The target is the tail protein of Candidatus Desulfatibia profunda.

Target sequence: MVDYGLKIFDASGSITLDVADKISRLRYSNEVAAGVSSNTTLSDIDGLSSVEISVAIENTVAGSKCSHLFTRSGTIVTWTSQDGVTYNPADSLLFLFLYT

Starting binder sequence: GEKRFYKFPDDDEPIEVEIEIYDDNSADIIARKGDKEIFFRAKASSRKILDFVILKMIAIALYYLKDEKFKEKIINLMLQ

Backbone model:
Amino acid sequence: MVDYGLKIFDASGSITLDVADKISRLRYSNEVAAGVSSNTTLSDIDGLSSVEISVAIENTVAGSKCSHLFTRSGTIVTWTSQDGVTYNPADSLLFLFLYT
Amino acid sequence: GEKRFYKFPDDDEPIEVEIEIYDDNSADIIARKGDKEIFFRAKASSRKILDFVILKMIAIALYYLKDEKFKEKIINLMLQ
Repeated sequence: MVDYGLKIFDASGSITLDVADKISRLRYSNEVAAGVSSNTTLSDIDGLSSVEISVAIENTVAGSKCSHLFTRSGTIVTWTSQDGVTYNPADSLLFLFLYT
Repeated sequence: GEKRFYKFPDDDEPIEVEIEIYDDNSADIIARKGDKEIFFRAKASSRKILDFVILKMIAIALYYLKDEKFKEKIINLMLQ
């Protein structure tokens, strides 16, 4: 076993925190531009549990960056760019995982 | 919302993680090492799901803050 600072991997490189293996499947991903807000419909997620994750990607504008607010209502998923009041809006990576 | 702070030792600079959790099962996660920073937002269907995702995001942030290839690394870690 190789001991990294996080102690999450065992010697074979397997993750000891086994969340993804038991409870999630990637259903949707996208890359969306700072300042652009929109939505899409994923009819097949109705009634299923999920998590909507956004990750800020560094853009050319300096300062604190804030990723899109990525949310779900029923089968409609929406990403809303930060308005630039407290934080600079960022390009974002979007991920939606389904849970059983 | 509820705030959590973590400080992880590292070889040259500590990694600092701030998490803010809201009543709607959403969270903002900011991790920083020196000049590098990564920001996540998550919204989950339940608090149980949110708690697991927070742990995953912390792990991803710690790996990212040691590597310059942010986008490809994040995608690969998310798929694990």

All structures and binding changes described here are a computational model's predictions, not observations.

## Variant 1

The binder receives L55A in helix 1 and K71L, M78R and L79I in helix 2. L55 grazes target L17, while K71 forms a salt bridge with target E31 and touches target L93. M78 rests on target I53, F95 and F97, and L79 on target L26.

The calculation strongly disfavors the variant and finds no reliable pose. Placing a charge against hydrophobic residues and removing a salt bridge are both plausible causes.

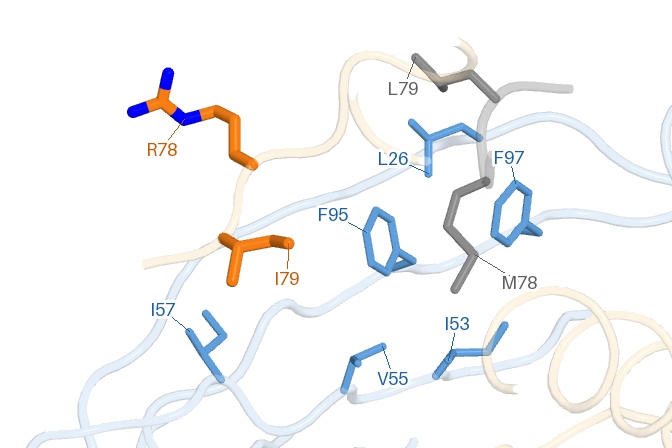
M78R and L79I, overlaid on the earlier pose near target L26, I53, F95 and F97, with old side chains gray, new ones orange and target residues blue. These views use one predicted model apiece and draw its polar contacts as dashes; only those that persist from model to model count as bonds in the text.

## Variant 2

Y63E changes a helix 1 residue with no lasting target contact, and I75Y changes a helix 2 residue that brushes target L93 and F95.

The pair is computed to be about neutral and is not kept. Y75 hydrogen-bonds to target S29 and leans on target F95, suggesting room for a ring, though the added contacts bring no clear net gain.

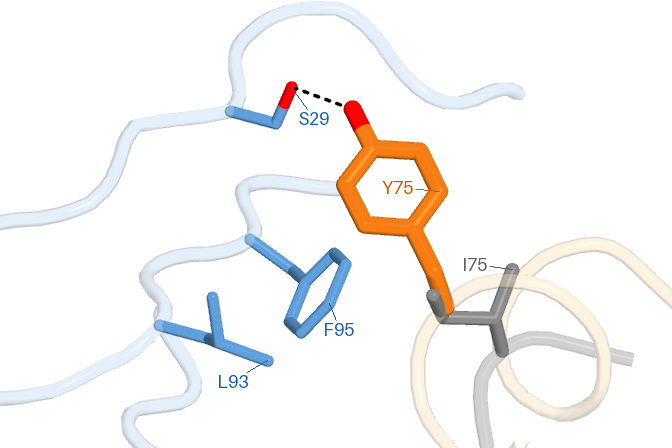
I75Y beside target S29, L93 and F95.

## Variant 3

L55F, made alone, enlarges the helix 1 residue that grazes target L17.

The calculation shows little change, so the starting design stays. F55 finds no consistent partner, which probably explains why the extra hydrophobic surface earns nothing.

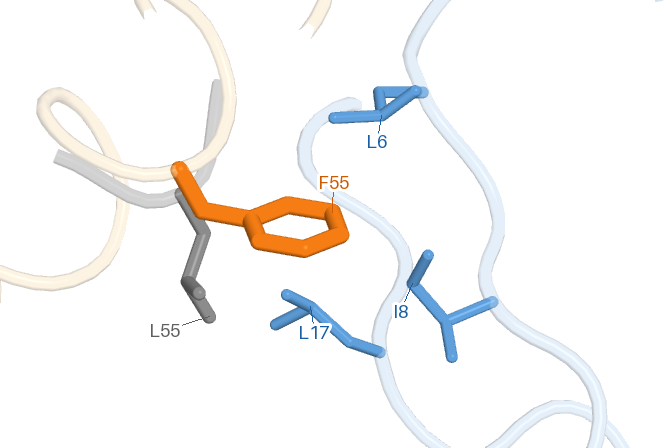
L55F with target L6, I8 and L17.

## Variant 4

F70T replaces a ring, in the loop before helix 2, that lies against target V55, A56 and I57.

This single edit is computed to be highly unfavorable, and the binder cannot be placed with confidence. Threonine is probably too small and polar to cover that hydrophobic patch.

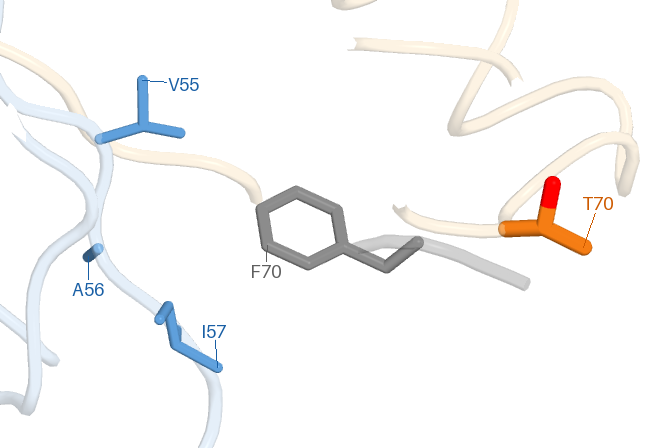
F70T, overlaid on the earlier pose beside target V55, A56 and I57.

## Variant 5

F40T removes a strand 4 ring that rests on target V55. K56M replaces a helix 1 lysine in light contact with target F97.

The calculation strongly disfavors the pair, and no dependable pose emerges. Lost cover over target V55 may be responsible, although K56M could also contribute.

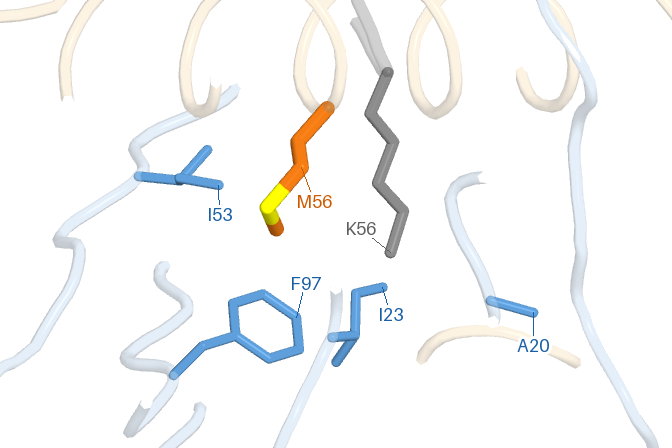
K56M with target A20, I23, I53 and F97.

## Variant 6

R41A and A44S both fall in strand 4. R41 pairs its backbone with target S54, hydrogen-bonds to the backbone of target S67 and touches target L69. A44 sits against target V51.

Together they are computed to be very unfavorable, leaving the binding geometry uncertain. Alanine lacks arginine's reach, and serine brings a hydroxyl to a nonpolar contact, so either could be at fault.

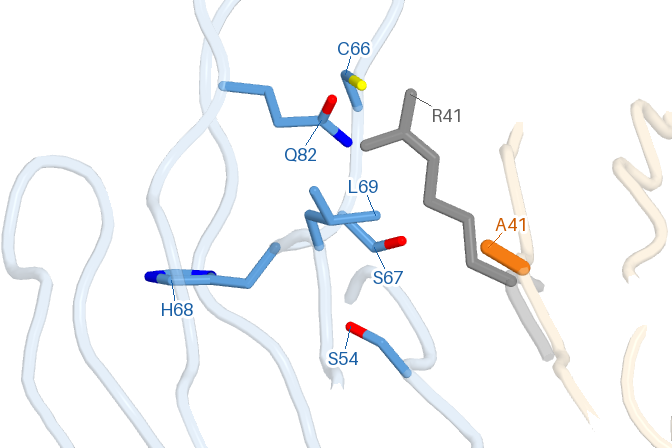
R41A near target S54, S67 and L69.

## Variant 7

A42V enlarges a strand 4 residue that skims target V51, E52 and I53. F52V shrinks a helix 1 residue resting on target V19.

The variant is strongly disfavored by the calculation and has no trustworthy pose. A branched valine at binder position 42 might crowd the paired strands, but its effect is not isolated.

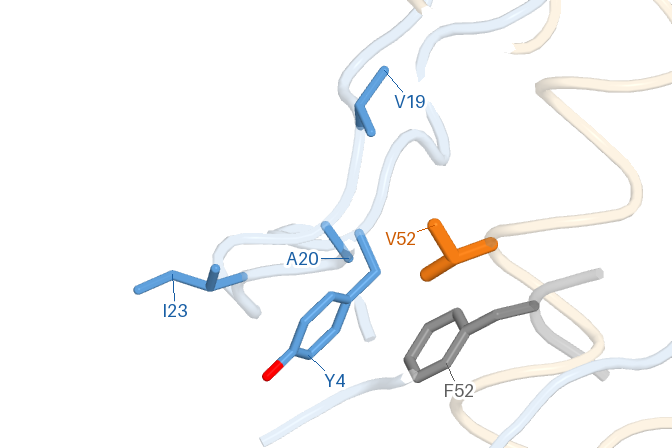
F52V with target Y4, V19, A20 and I23.

## Variant 8

L55K and L79K put a lysine in each helix. L55 only brushes target L17, whereas L79 lies against target L26.

The calculation favors the pair, which becomes the best design so far. K55 has no persistent contact, K79 still meets target L26, and binder F70 loses its contact with target A56. Lysine's hydrocarbon stem can plausibly stand in for leucine while its charge faces water, but the contacts do not explain the gain.

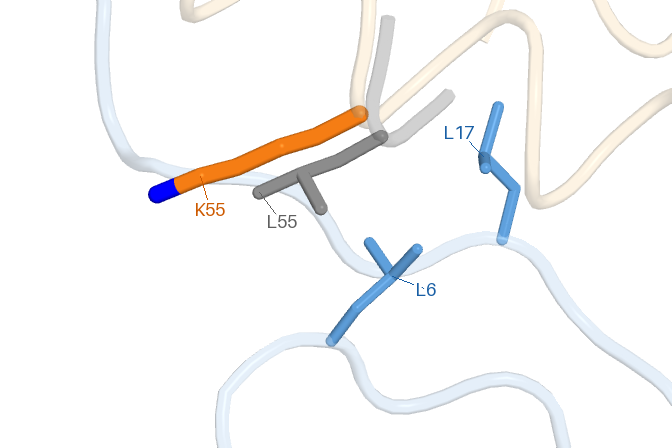
L55K with target L6 and L17.

## Variant 9

On the design carrying both lysines, M78F replaces the helix 2 methionine nestled against target I53, F95 and F97.

The edit is computed to be unfavorable and is dropped. F78 retains target I53 and F97 and adds a backbone hydrogen bond to target S24, but loses target F95. A flexible chain seems to fit this patch better than a rigid ring.

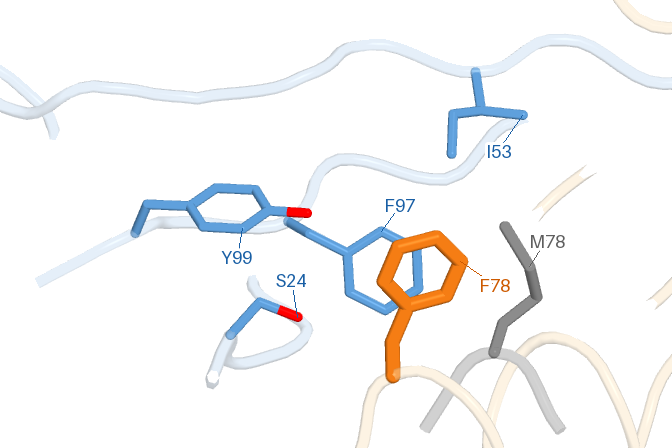
M78F near target S24, I53 and F97, with the old binder overlaid on the new pose.

## Variant 10

F52E puts an acid in helix 1, replacing a ring that touches target K22 in the best design so far.

The edit is favored by the calculation and is carried forward. The pose shifts, and binder E52 ends up near target D21. Like charges should repel, so this contact does not account for the improvement.

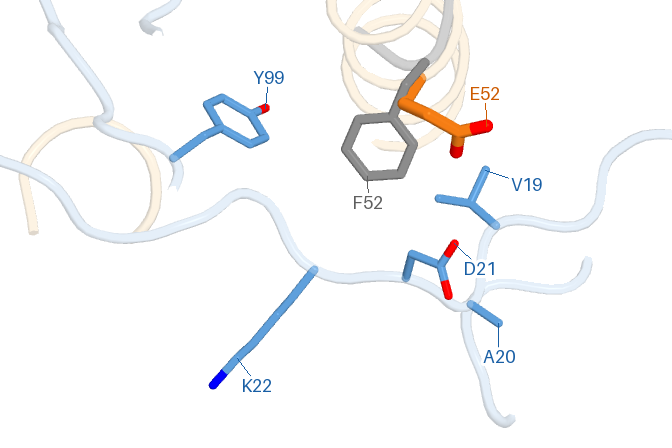
F52E with target V19, D21 and K22.

## Variant 11

Strand 4 receives F39W, K43R and A44D, and helix 1 receives I58M. F39 pairs its backbone with target A56 and lies against target A56, C66 and S67. K43 pairs with the backbone of target E52, A44 touches target V51, and I58 has no regular partner.

The set is computed to be highly unfavorable, with no reliable placement. An aspartate facing hydrophobic target V51 is one likely liability.

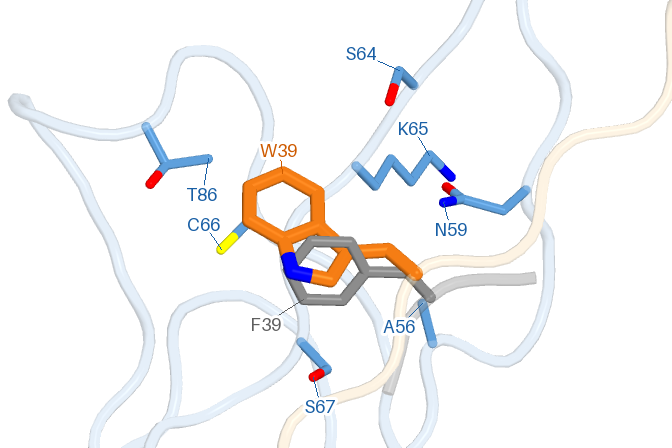
F39W, overlaid on the earlier pose near target A56, C66 and S67.

## Variant 12

F40Y and K43N alter strand 4, where F40 covers target V55 and K43 shares a backbone hydrogen bond with target E52.

The calculation strongly disfavors them. Both contacts survive, and N43 adds a hydrogen bond to target E52, but the binder moves and its M57 leaves target I53. The new bond may be poor compensation for disturbed hydrophobic packing.

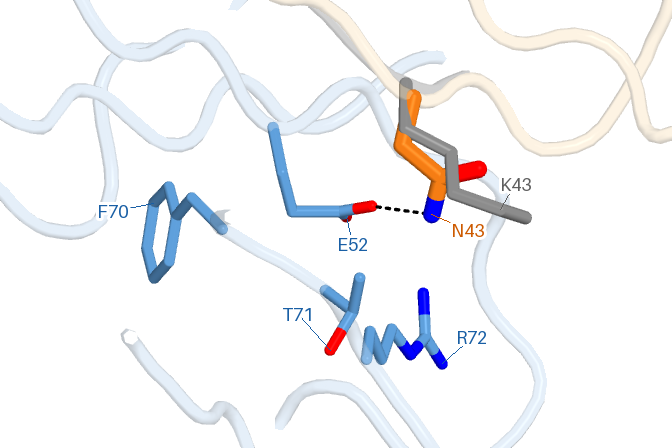
K43N with target E52, F70, T71 and R72.

## Variant 13

This variant combines G34N in a loop, F39Y in strand 4, and I58Y and A59L in helix 1. G34 grazes target V61, F39 lies on target A56, C66 and S67, and the two helix residues lack stable contacts.

The result is computed to be very unfavorable. In an altered pose, Y58 reaches target Y4 and L59 reaches target I8. Y39 keeps its backbone bond to target A56 but loses its packing, which may outweigh those additions.

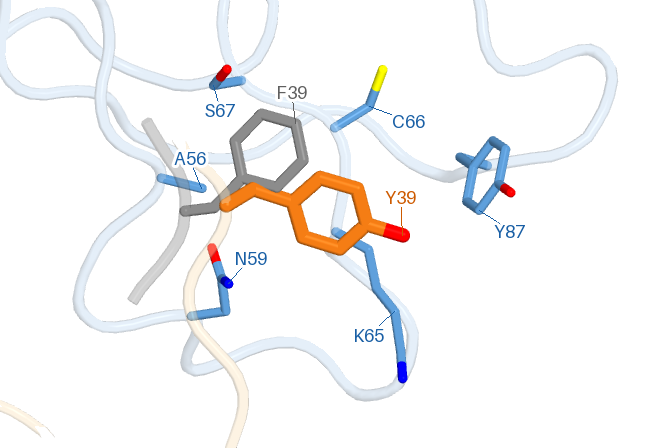
F39Y near target A56, C66 and S67.

## Variant 14

E37R and K43S lie in strand 4, and S45T and Q80E in loops. E37 hydrogen-bonds to target N59 and S64 and touches target T60. K43 and S45 pair with the backbones of target E52 and S50, respectively, and S45 also touches target S49. Q80 has no consistent partner.

The calculation disfavors the combination. The backbone pairing persists in a shifted pose, but R37 trades the glutamate's hydrogen bonds for one to the backbone of target K65, possibly a poor exchange.

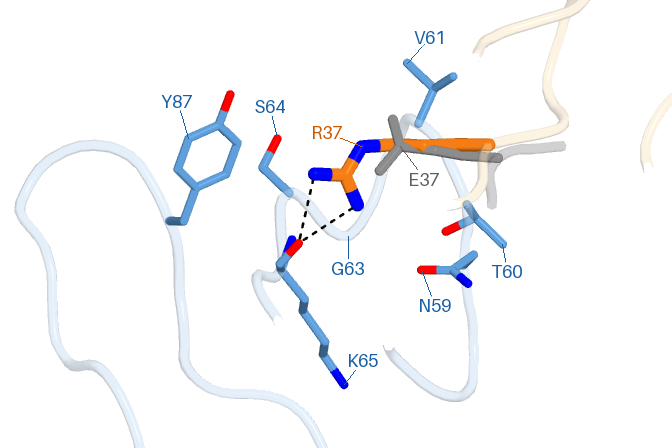
E37R with target N59, T60, S64 and K65.

## Variant 15

P9Y changes a loop residue without lasting contacts. F40A and A44Q change strand 4 residues resting on target V55 and V51, respectively. K79V replaces a helix 2 lysine that now only skims target L26 and S29.

These edits are strongly disfavored by the calculation, and the pose is unresolved. Removing bulk at binder position 40 and adding it at 44 could each spoil the fit between strands.

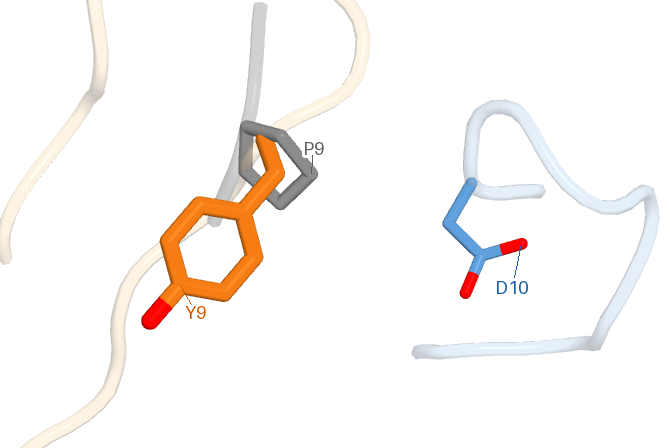
P9Y, overlaid on the earlier pose near target D10.

## Variant 16

The edits are F8Y in strand 1, I29L in strand 3, V53A in helix 1 and N76E in helix 2. Of the old residues, only V53 has stable contacts, with target V51 and I53.

The variant is computed to be favorable, and all four edits are kept. A53 touches only target V51, and the pose shifts. Y8 now lies on target G5 and F9, binder R4 engages target M1 and V2, and binder Y6 meets target Y4. This added surface along the target's N-terminal segment may explain the gain, though no single edit can be credited.

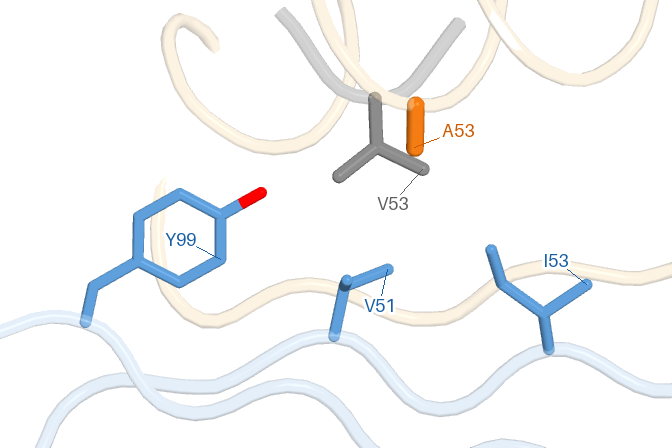
V53A with target V51, I53 and Y99.

## The resulting design

Variant 16 is the best overall and is strongly favored over the start by the calculation. It carries F8Y, I29L, F52E, V53A, L55K, N76E and L79K.

Final binder sequence: GEKRFYKYPDDDEPIEVEIEIYDDNSADLIARKGDKEIFFRAKASSRKILDEAIKKMIAIALYYLKDEKFKEKIIELMKQ

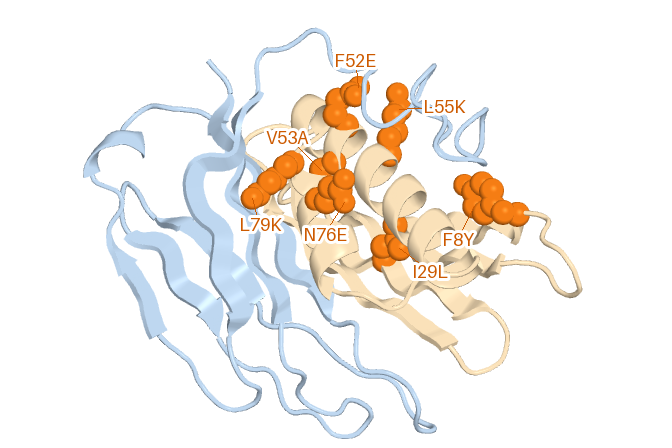
The final complex, with the target pale blue, the binder pale orange and side chains that differ from the start as orange spheres.

## What this target wants

The predictions favor a binder that pairs along the target's strand, joining the backbones of binder F39, R41, K43 and S45 to target A56, S54, E52 and S50. They favor keeping phenylalanine at binder positions 39 and 40, arginine at 41 and a small nonpolar residue at 44. Every variant altering these is strongly disfavored, although each includes other edits.

Beside that strand, the predictions favor hydrophobic cover from binder M57 on target I53 and flexible M78 on target F95 and F97, with K71 forming a salt bridge to target E31. The best design also reaches the target's N-terminal segment through R4, Y6, Y8 and helix 1. Charged side chains suit binder position 52 (glutamate) and positions 55 and 79 (lysines, tested together).

The predictions argue against phenylalanine at binder position 78 and threonine at 70, though F70 is not among the final interface contacts. They also caution against adding hydrogen bonds at the expense of existing hydrophobic packing.